# Mutating a nanobody against an Hpt domain

The surface this nanobody covers is mostly helical, combining a run of acidic side chains with patches of leucine, valine and methionine and an exposed histidine. It belongs to an Hpt domain-containing protein from Hyphomicrobiales.

Target sequence: MPIDMQALEKLKRVMGGGDEDLRELIESFLEEAPTLITALEHAYAEADHAGARRAAHSLKSNARDMGAMELGETCACIEGCYVAGNLPAASDIGRAKALHAQAAIELSSMLRRGA

Starting nanobody: QVQLVESGGGSVQAGGSLRLSCAASGNYLDIRIMGWFRQAPGKEREGVAALSSGGTRTYYADSVKGRFTVSLDNAKNTVYLQMNSLKPEDTALYYCAATDVPLPPRRYLSRGFDYWGQGTQVTVSA

Here is the predicted structure of the unmutated complex.
Amino acid sequence: MPIDMQALEKLKRVMGGGDEDLRELIESFLEEAPTLITALEHAYAEADHAGARRAAHSLKSNARDMGAMELGETCACIEGCYVAGNLPAASDIGRAKALHAQAAIELSSMLRRGA
Amino acid sequence: QVQLVESGGGSVQAGGSLRLSCAASGNYLDIRIMGWFRQAPGKEREGVAALSSGGTRTYYADSVKGRFTVSLDNAKNTVYLQMNSLKPEDTALYYCAATDVPLPPRRYLSRGFDYWGQGTQVTVSA
């Protein structure tokens, strides 16, 4: 899944930073997103609906910042289920996990190329 | 909008401890960074400690490293500042602050945050 480069340029504008700041944010995403994925999985499995909604919201926002738009879209759907008082399908959680793995590979590759 | 309410300030002797709390309400799910700032009389406001909303990235001012710990209770939407080994120099009005702008950790203590609490006084006697 390609990373939307326009989102990364927007991120630099929003934070008032340059390429070095962007690199550090990508690194932060790569470190933090697995924790959010795990939190989402565990909250879903334990029927902690508030926790799952929080994790999905954070993943959505962080994914969109990084240009991982399919991941962001999937997490928005998961969050929307909880806002509507419904439970997402287990396959939605699995899709978020897979899309995160794909985004992480691409973002890691971008860090290597920018060096 | 996000509202931030601090508590836990007070007076202690040098070497003592205090724990400050900051409860967030409103649209706090959009917050990316929460932190603590302080202002002593006659001085500029300075950053003390901050963390990412996920709690996994932290940043501390050199003057408080090893003595202060920032932490997050996501279930209560509350950020804490545990202050140990307090010194008279730590006397200040302490503010909780938050922003929905993502920043790298080295910029967590910038003063460009969007939301601020009213402050809680910490006084450390010699």
């Amino acid at each position: 899944m390609p990373i939307d480069m326009q989102a990364l340029e927007k991120l630099k504008r929003v934070m008032g930073g340059g390429d070095e700041d962007l690199r550090e944010l990508i690194e932060s995403f790569l470190e933090e997103a697995p924790t959010l994925i795990t939190a989402l999985e565990h909250a879903y499995a334990e029927a902690d609906h508030a926790g799952a909604r929080r994790a999905a919201h954070s993943l959505k926002s962080n994914a969109r910042d990084m240009g991982a738009m399919e991941l962001g879209e999937t997490c928005a759907c998961i969050e929307g289920c909880y806002v509507a008082g419904n439970l997402p399908a287990a396959s939605d959680i699995g899709r978020a996990k897979a899309l995160h793995a794909q985004a992480a590979i691409e973002l890691s590759s971008m860090l290597r190329r920018g060096a | 909008q996000v509202q931030l309410v601090e508590s836990g300030g007070g007076s202690v002797q040098a070497g003592g401890s205090l724990r400050l709390s900051c409860a967030a309400s409103g649209n706090y799910l959009d917050i990316r960074i929460m932190g603590w700032f302080r202002q002593a009389p006659g001085k500029e406001r300075e950053g003390v400690a901050a963390l990412s909303s996920g709690g996994t990235r932290t940043y501390y001012a050199d003057s408080v490293k090893g003595r202060f710990t920032v932490s997050l209770d996501n279930a209560k939407n509350t950020v804490y500042l545990q202050m140990n080994s307090l010194k008279p120099e730590d006397t200040a009005l302490y503010y909780c602050a938050a922003t929905d702008v993502p920043l790298p950790p080295r910029r967590y203590l910038s003063r460009g945050f969007d939301y601020w609490g009213q402050g809680t006084q910490v006084t450390v006697s010699a």

All structures and outcomes here are computed and would need testing at the bench. Each trial mutates the running best, initially the starting nanobody. Numbering is sequential along each chain, with no antibody scheme applied.

## Trial 1: p.Pro102Phe

Pro102, in the binder's CDR3 loop, rests against target Leu11. Phenylalanine here is predicted to destabilize the complex severely and is discarded.

The ring reaches target Leu11, Leu25 and Asp65, but binder Val101 and Leu103 lose their hold on the target's Val14/Met15 patch. Proline probably maintains a loop shape that positions both neighbours.

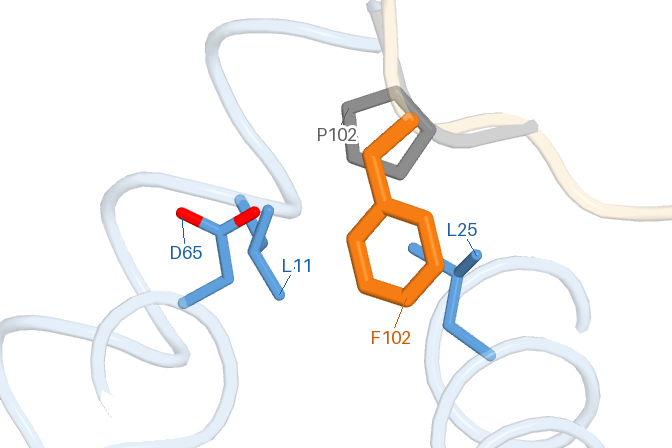
Position 102 in p.Pro102Phe, with the old side chain gray, the new one orange, and target Leu11, Leu25 and Asp65 blue. Here and below, any dashes link polar atoms that lie close in one sampled model; the text goes by what most predictions agree on, which may be fewer bonds.

## Trial 2: p.Thr56Val/p.Arg57Thr

In CDR2, Thr56 hydrogen-bonds to target Glu32 and touches Thr35. Arg57 lies along target Ser28, Glu31 and Glu32, with a hydrogen bond to the first and a salt bridge to the second. The pair scores above the start and becomes the running best.

Val56 keeps the packing, while Thr57 hydrogen-bonds to target Glu32 through both backbone and side chain. These bonds may outweigh the loss of the arginine's contacts and of binder Pro104's contact with target Leu25, though neither mutation is tested alone.

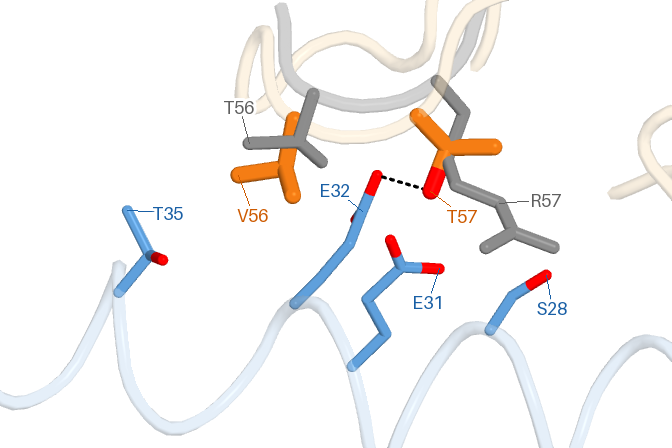
The p.Thr56Val/p.Arg57Thr sites beside target Ser28, Glu31, Glu32 and Thr35.

## Trial 3: p.Pro104His

CDR3 Pro104 sits against target Asp21 and Glu24. The mutant scores far below the running best.

His104 touches target Glu24 and Ser28, and binder Arg107 gains a salt bridge to Glu24. However, binder Val101 and Arg107 release target Met15, and binder Arg106 loses its bridge to Asp21. This spread of changes suggests that the proline organizes the loop.

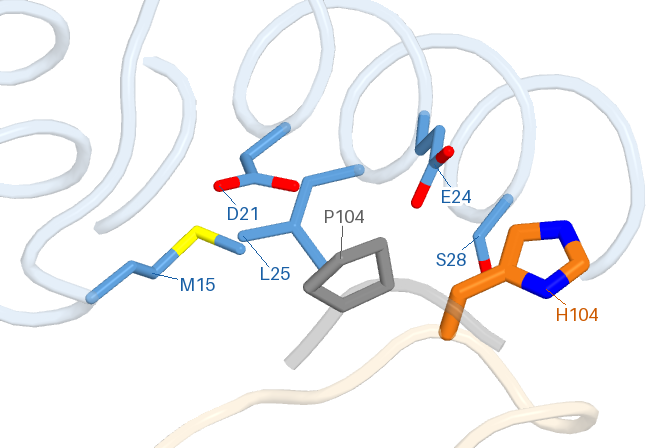
A view of p.Pro104His with target Met15, Asp21, Glu24 and Ser28.

## Trial 4: p.Asp30Pro/p.Ser52Asp

CDR1 Asp30 hydrogen-bonds to target His57, and CDR2 Ser52 to target Glu32. Together the mutations are predicted to be highly damaging, and neither is kept.

Pro30 makes no lasting contact, and binder Leu29 also loses target His57. Asp52 places a negative charge beside target Glu32. Either the lost anchoring or the repulsion could be responsible, despite a new contact between binder Val56 and target Leu36.

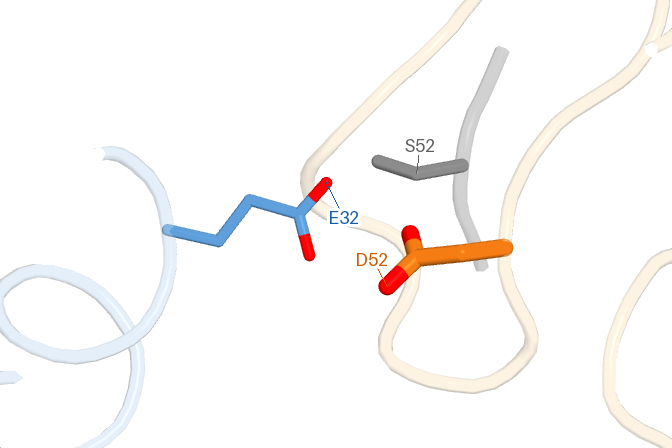
The p.Ser52Asp mutation next to target Glu32.

## Trial 5: p.Ser52His

Binder Ser52, the hydrogen-bond partner of target Glu32, now changes alone. Histidine scores below the running best, so serine stays.

His52 still bonds to Glu32, and new hydrogen bonds form elsewhere to target Glu31, Glu32 and Arg54, while binder Leu29 loses its backbone bond to target His57. The contacts do not clearly explain the decline.

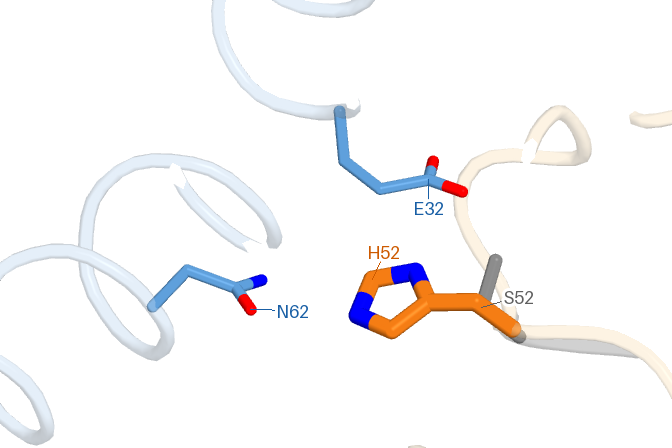
The p.Ser52His site with target Glu32 and Asn62.

## Trial 6: p.Arg107Tyr

CDR3 Arg107 forms a salt bridge with target Asp21 and a hydrogen bond to the backbone of target Met15. Tyrosine is predicted to destabilize the complex and is dropped.

Tyr107 touches and hydrogen-bonds to Asp21, and binder Arg111 takes over the Met15 bond. Binder Pro104 regains target Leu25, while binder Arg106 stops packing against target Glu24. A neutral hydrogen bond may be a poor substitute for charge pairing at this position.

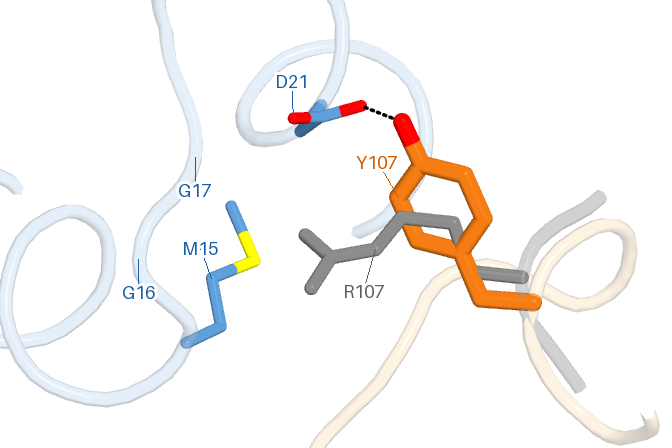
A close-up of p.Arg107Tyr near target Met15, Gly16, Gly17 and Asp21.

## Trial 7: p.Gly54Phe

CDR2 Gly54 only grazes target Leu36. Phenylalanine is predicted to be advantageous and enters the running best.

Its ring lies against target Leu36, Ala39 and Ala55, probably burying nonpolar surface that glycine leaves uncovered.

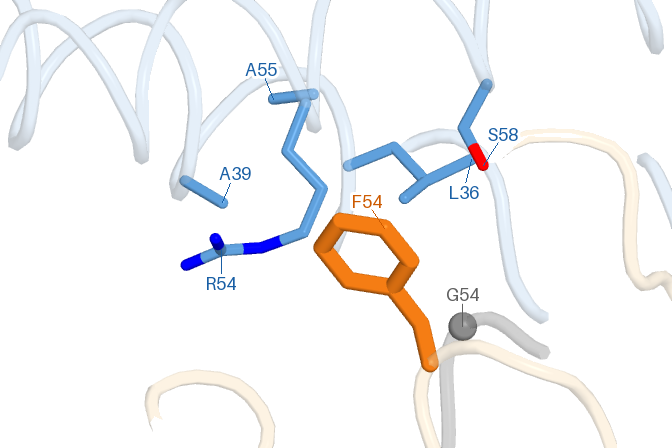
The p.Gly54Phe site among target Leu36, Ala39, Arg54, Ala55 and Ser58.

## Trial 8: p.Phe54Val/p.Val101Ile

Binder Phe54 covers target Leu36, Ala39 and Ala55, while CDR3 Val101 touches target Val14 and Met15. The combination is predicted to stabilize the complex, and both mutations carry forward.

Val54 fits against target Glu32, Thr35 and Leu36, Ile101 keeps the same partners, and binder Arg32 gains a hydrogen bond to target Asn62. A closer hydrophobic fit at either site is plausible, but their contributions cannot be separated.

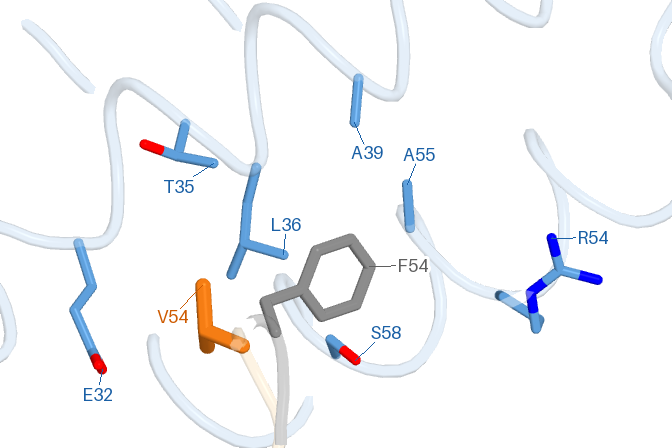
The p.Phe54Val mutation facing target Glu32, Thr35, Leu36, Ala39 and Ala55.

## Trial 9: p.Val56Ile

CDR2 Val56 now contacts target Glu31, Glu32 and Thr35. Isoleucine is predicted to be tolerated without real gain, so valine remains.

Ile56 touches Glu32 and Thr35 but not Glu31. The extra carbon apparently finds nothing useful to cover.

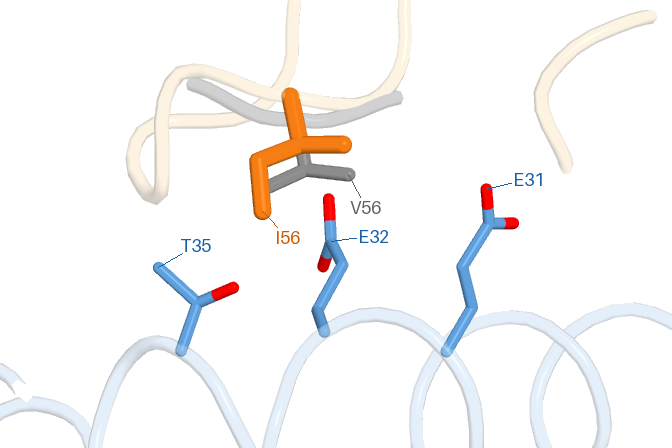
A view of p.Val56Ile beside target Glu31, Glu32 and Thr35.

## Trial 10: p.Leu103Asp

CDR3 Leu103 leans on target Met15. With aspartate, the design scores far below the running best.

The variant cannot be placed reliably on the target, so its contacts are unknown. One likely cost is stripping water from a carboxylate to set it against methionine.

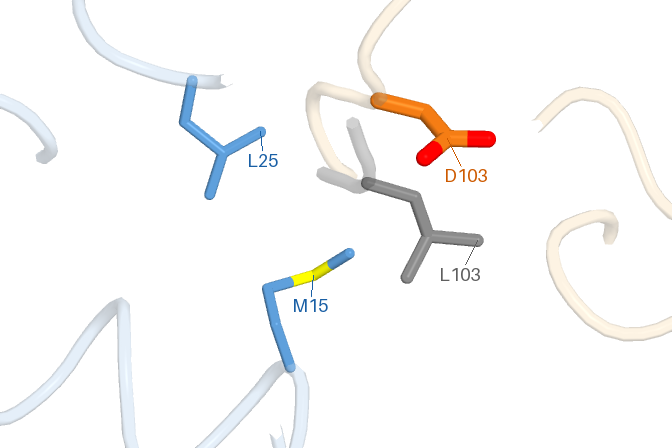
The p.Leu103Asp site with target Met15 and Leu25.

## Trial 11: p.Arg32Tyr/p.Val54Arg

CDR1 Arg32 pairs with target Asp65 and hydrogen-bonds to Asn62, while CDR2 Val54 touches target Glu32, Thr35 and Leu36. The prediction is a strongly destabilized complex, and the pair is rejected.

Tyr32 merely brushes target Leu25 and Asn62. The binder's Arg54 meets target Ser58, and its Val56 loses target Glu32 and Thr35. Both the missing salt bridge and the disturbed CDR2 packing may contribute.

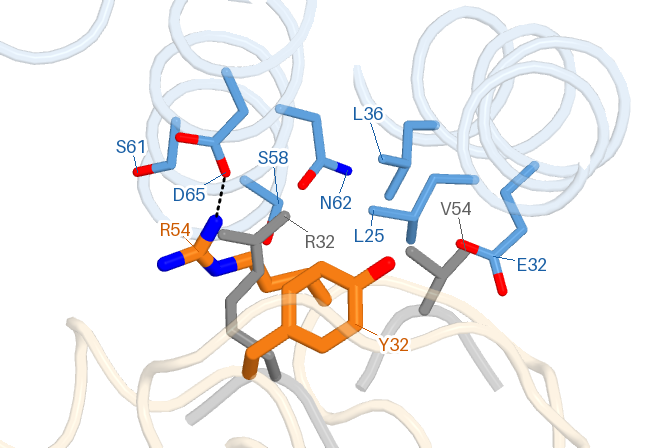
The p.Arg32Tyr/p.Val54Arg sites with target Leu25, Glu32, Leu36, Ser58, Asn62 and Asp65.

## Trial 12: p.Ser52His/p.Arg106Phe

Binder Ser52 bonds to target Glu32, and CDR3 Arg106 forms salt bridges with target Asp21 and Glu24. Replacing both is predicted to be severely damaging, leaving the running best unchanged.

No dependable binding arrangement emerges. His52 was already unfavorable in an earlier background, and phenylalanine may add a penalty because it cannot hydrogen-bond to either carboxylate.

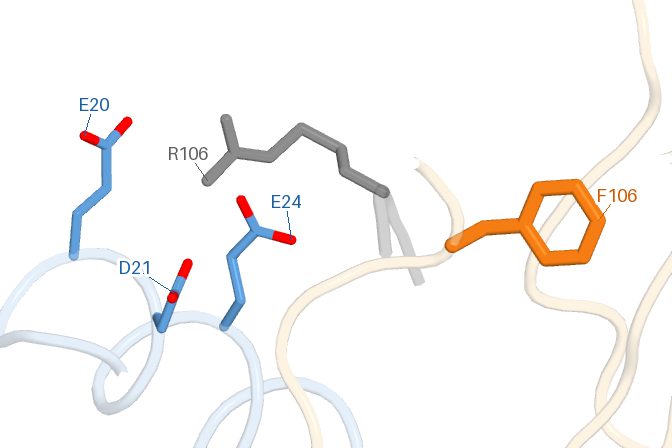
The p.Arg106Phe mutation, overlaid on the earlier design's pose, near target Glu20, Asp21 and Glu24.

## Trial 13: p.Arg106Tyr

Besides bridging target Asp21 and Glu24, binder Arg106 lies against the latter. Tyrosine scores about level with the running best, which retains arginine.

Tyr106 hydrogen-bonds to Asp21 and preserves the Glu24 packing, suggesting that these interactions can stand in for a positive charge here.

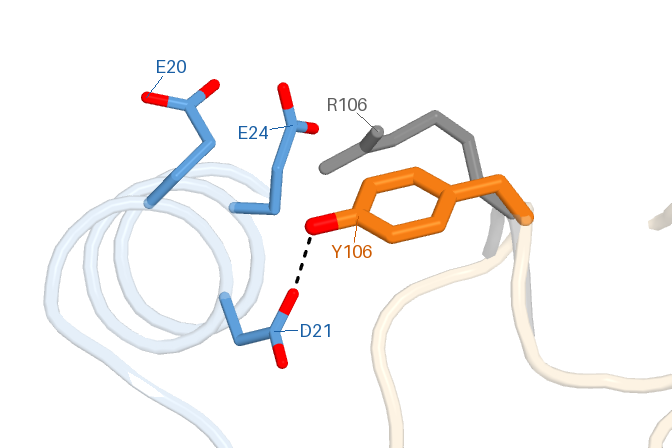
A close-up of p.Arg106Tyr with target Glu20, Asp21 and Glu24.

## Trial 14: p.Leu29Ile

CDR1 Leu29 touches target Arg54 and His57, and its backbone hydrogen-bonds to the histidine. The swap is predicted to be neutral and is not adopted.

Ile29 loses the target Arg54 contact but keeps both His57 interactions, which probably matter more.

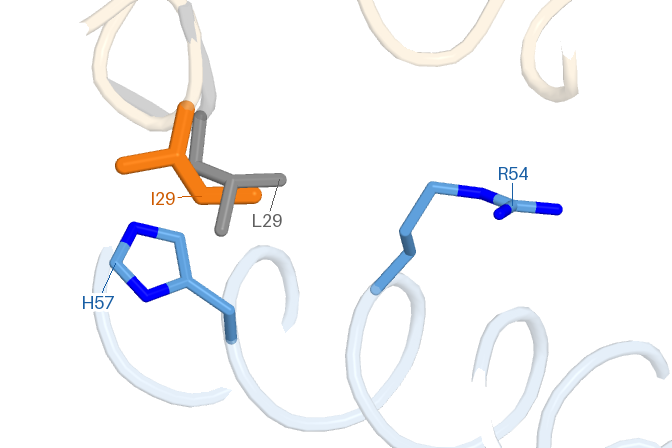
The p.Leu29Ile site beside target Arg54 and His57.

## Trial 15: p.Leu103Tyr/p.Pro104Lys

In CDR3, Leu103 contacts target Met15, and Pro104 contacts target Asp21 and Glu24. This variant scores far below the running best.

Tyr103 still meets Met15, and Lys104 touches Glu24 and forms a salt bridge with target Glu27, but binder Ile101 loses target Val14. Removing the proline may again distort the loop, although the bulkier tyrosine could also be responsible.

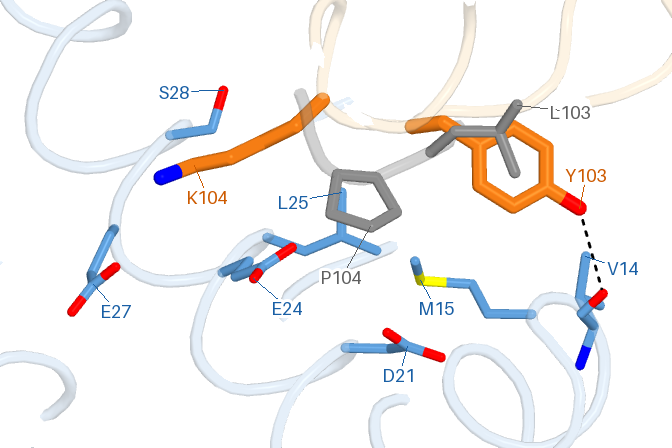
The p.Leu103Tyr/p.Pro104Lys sites with target Val14, Met15, Asp21, Glu24 and Glu27.

## The design with p.Gly54Val/p.Thr56Val/p.Arg57Thr/p.Val101Ile

The overall best is the design from trial 8. It scores far above the start, and its interface is modelled with confidence.

Final nanobody: QVQLVESGGGSVQAGGSLRLSCAASGNYLDIRIMGWFRQAPGKEREGVAALSSVGVTTYYADSVKGRFTVSLDNAKNTVYLQMNSLKPEDTALYYCAATDIPLPPRRYLSRGFDYWGQGTQVTVSA

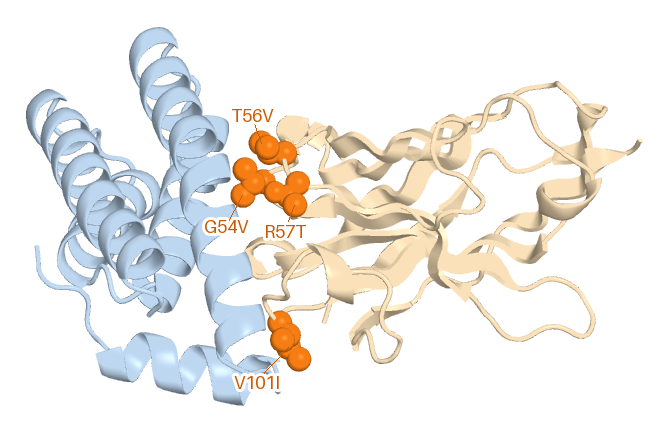
The whole final complex, with the target pale blue, the binder pale orange and side chains that differ from the start as orange spheres.

## What this target wants

In CDR3, the predictions favor aliphatic side chains at 101 and 103 over the target's Val14/Met15 patch, with prolines at 102 and 104. Facing target Asp21, arginine is preferred to tyrosine at 107, whereas 106 accepts either.

In CDR2, they favor small hydroxyl-bearing residues at 52 and 57 to bond with target Glu32, a hydrophobic residue at 54 over target Leu36, and valine or isoleucine at 56. In CDR1, leucine or isoleucine at 29 holds target His57. The best design also keeps Asp30 against that histidine and Arg32 against target Asn62 and Asp65, although neither is mutated alone.

The predictions argue against replacing either of those prolines, putting histidine at 52, or placing aspartate against target Met15. On the weaker evidence of paired mutations, aspartate at 52 and arginine at 54 are also best avoided.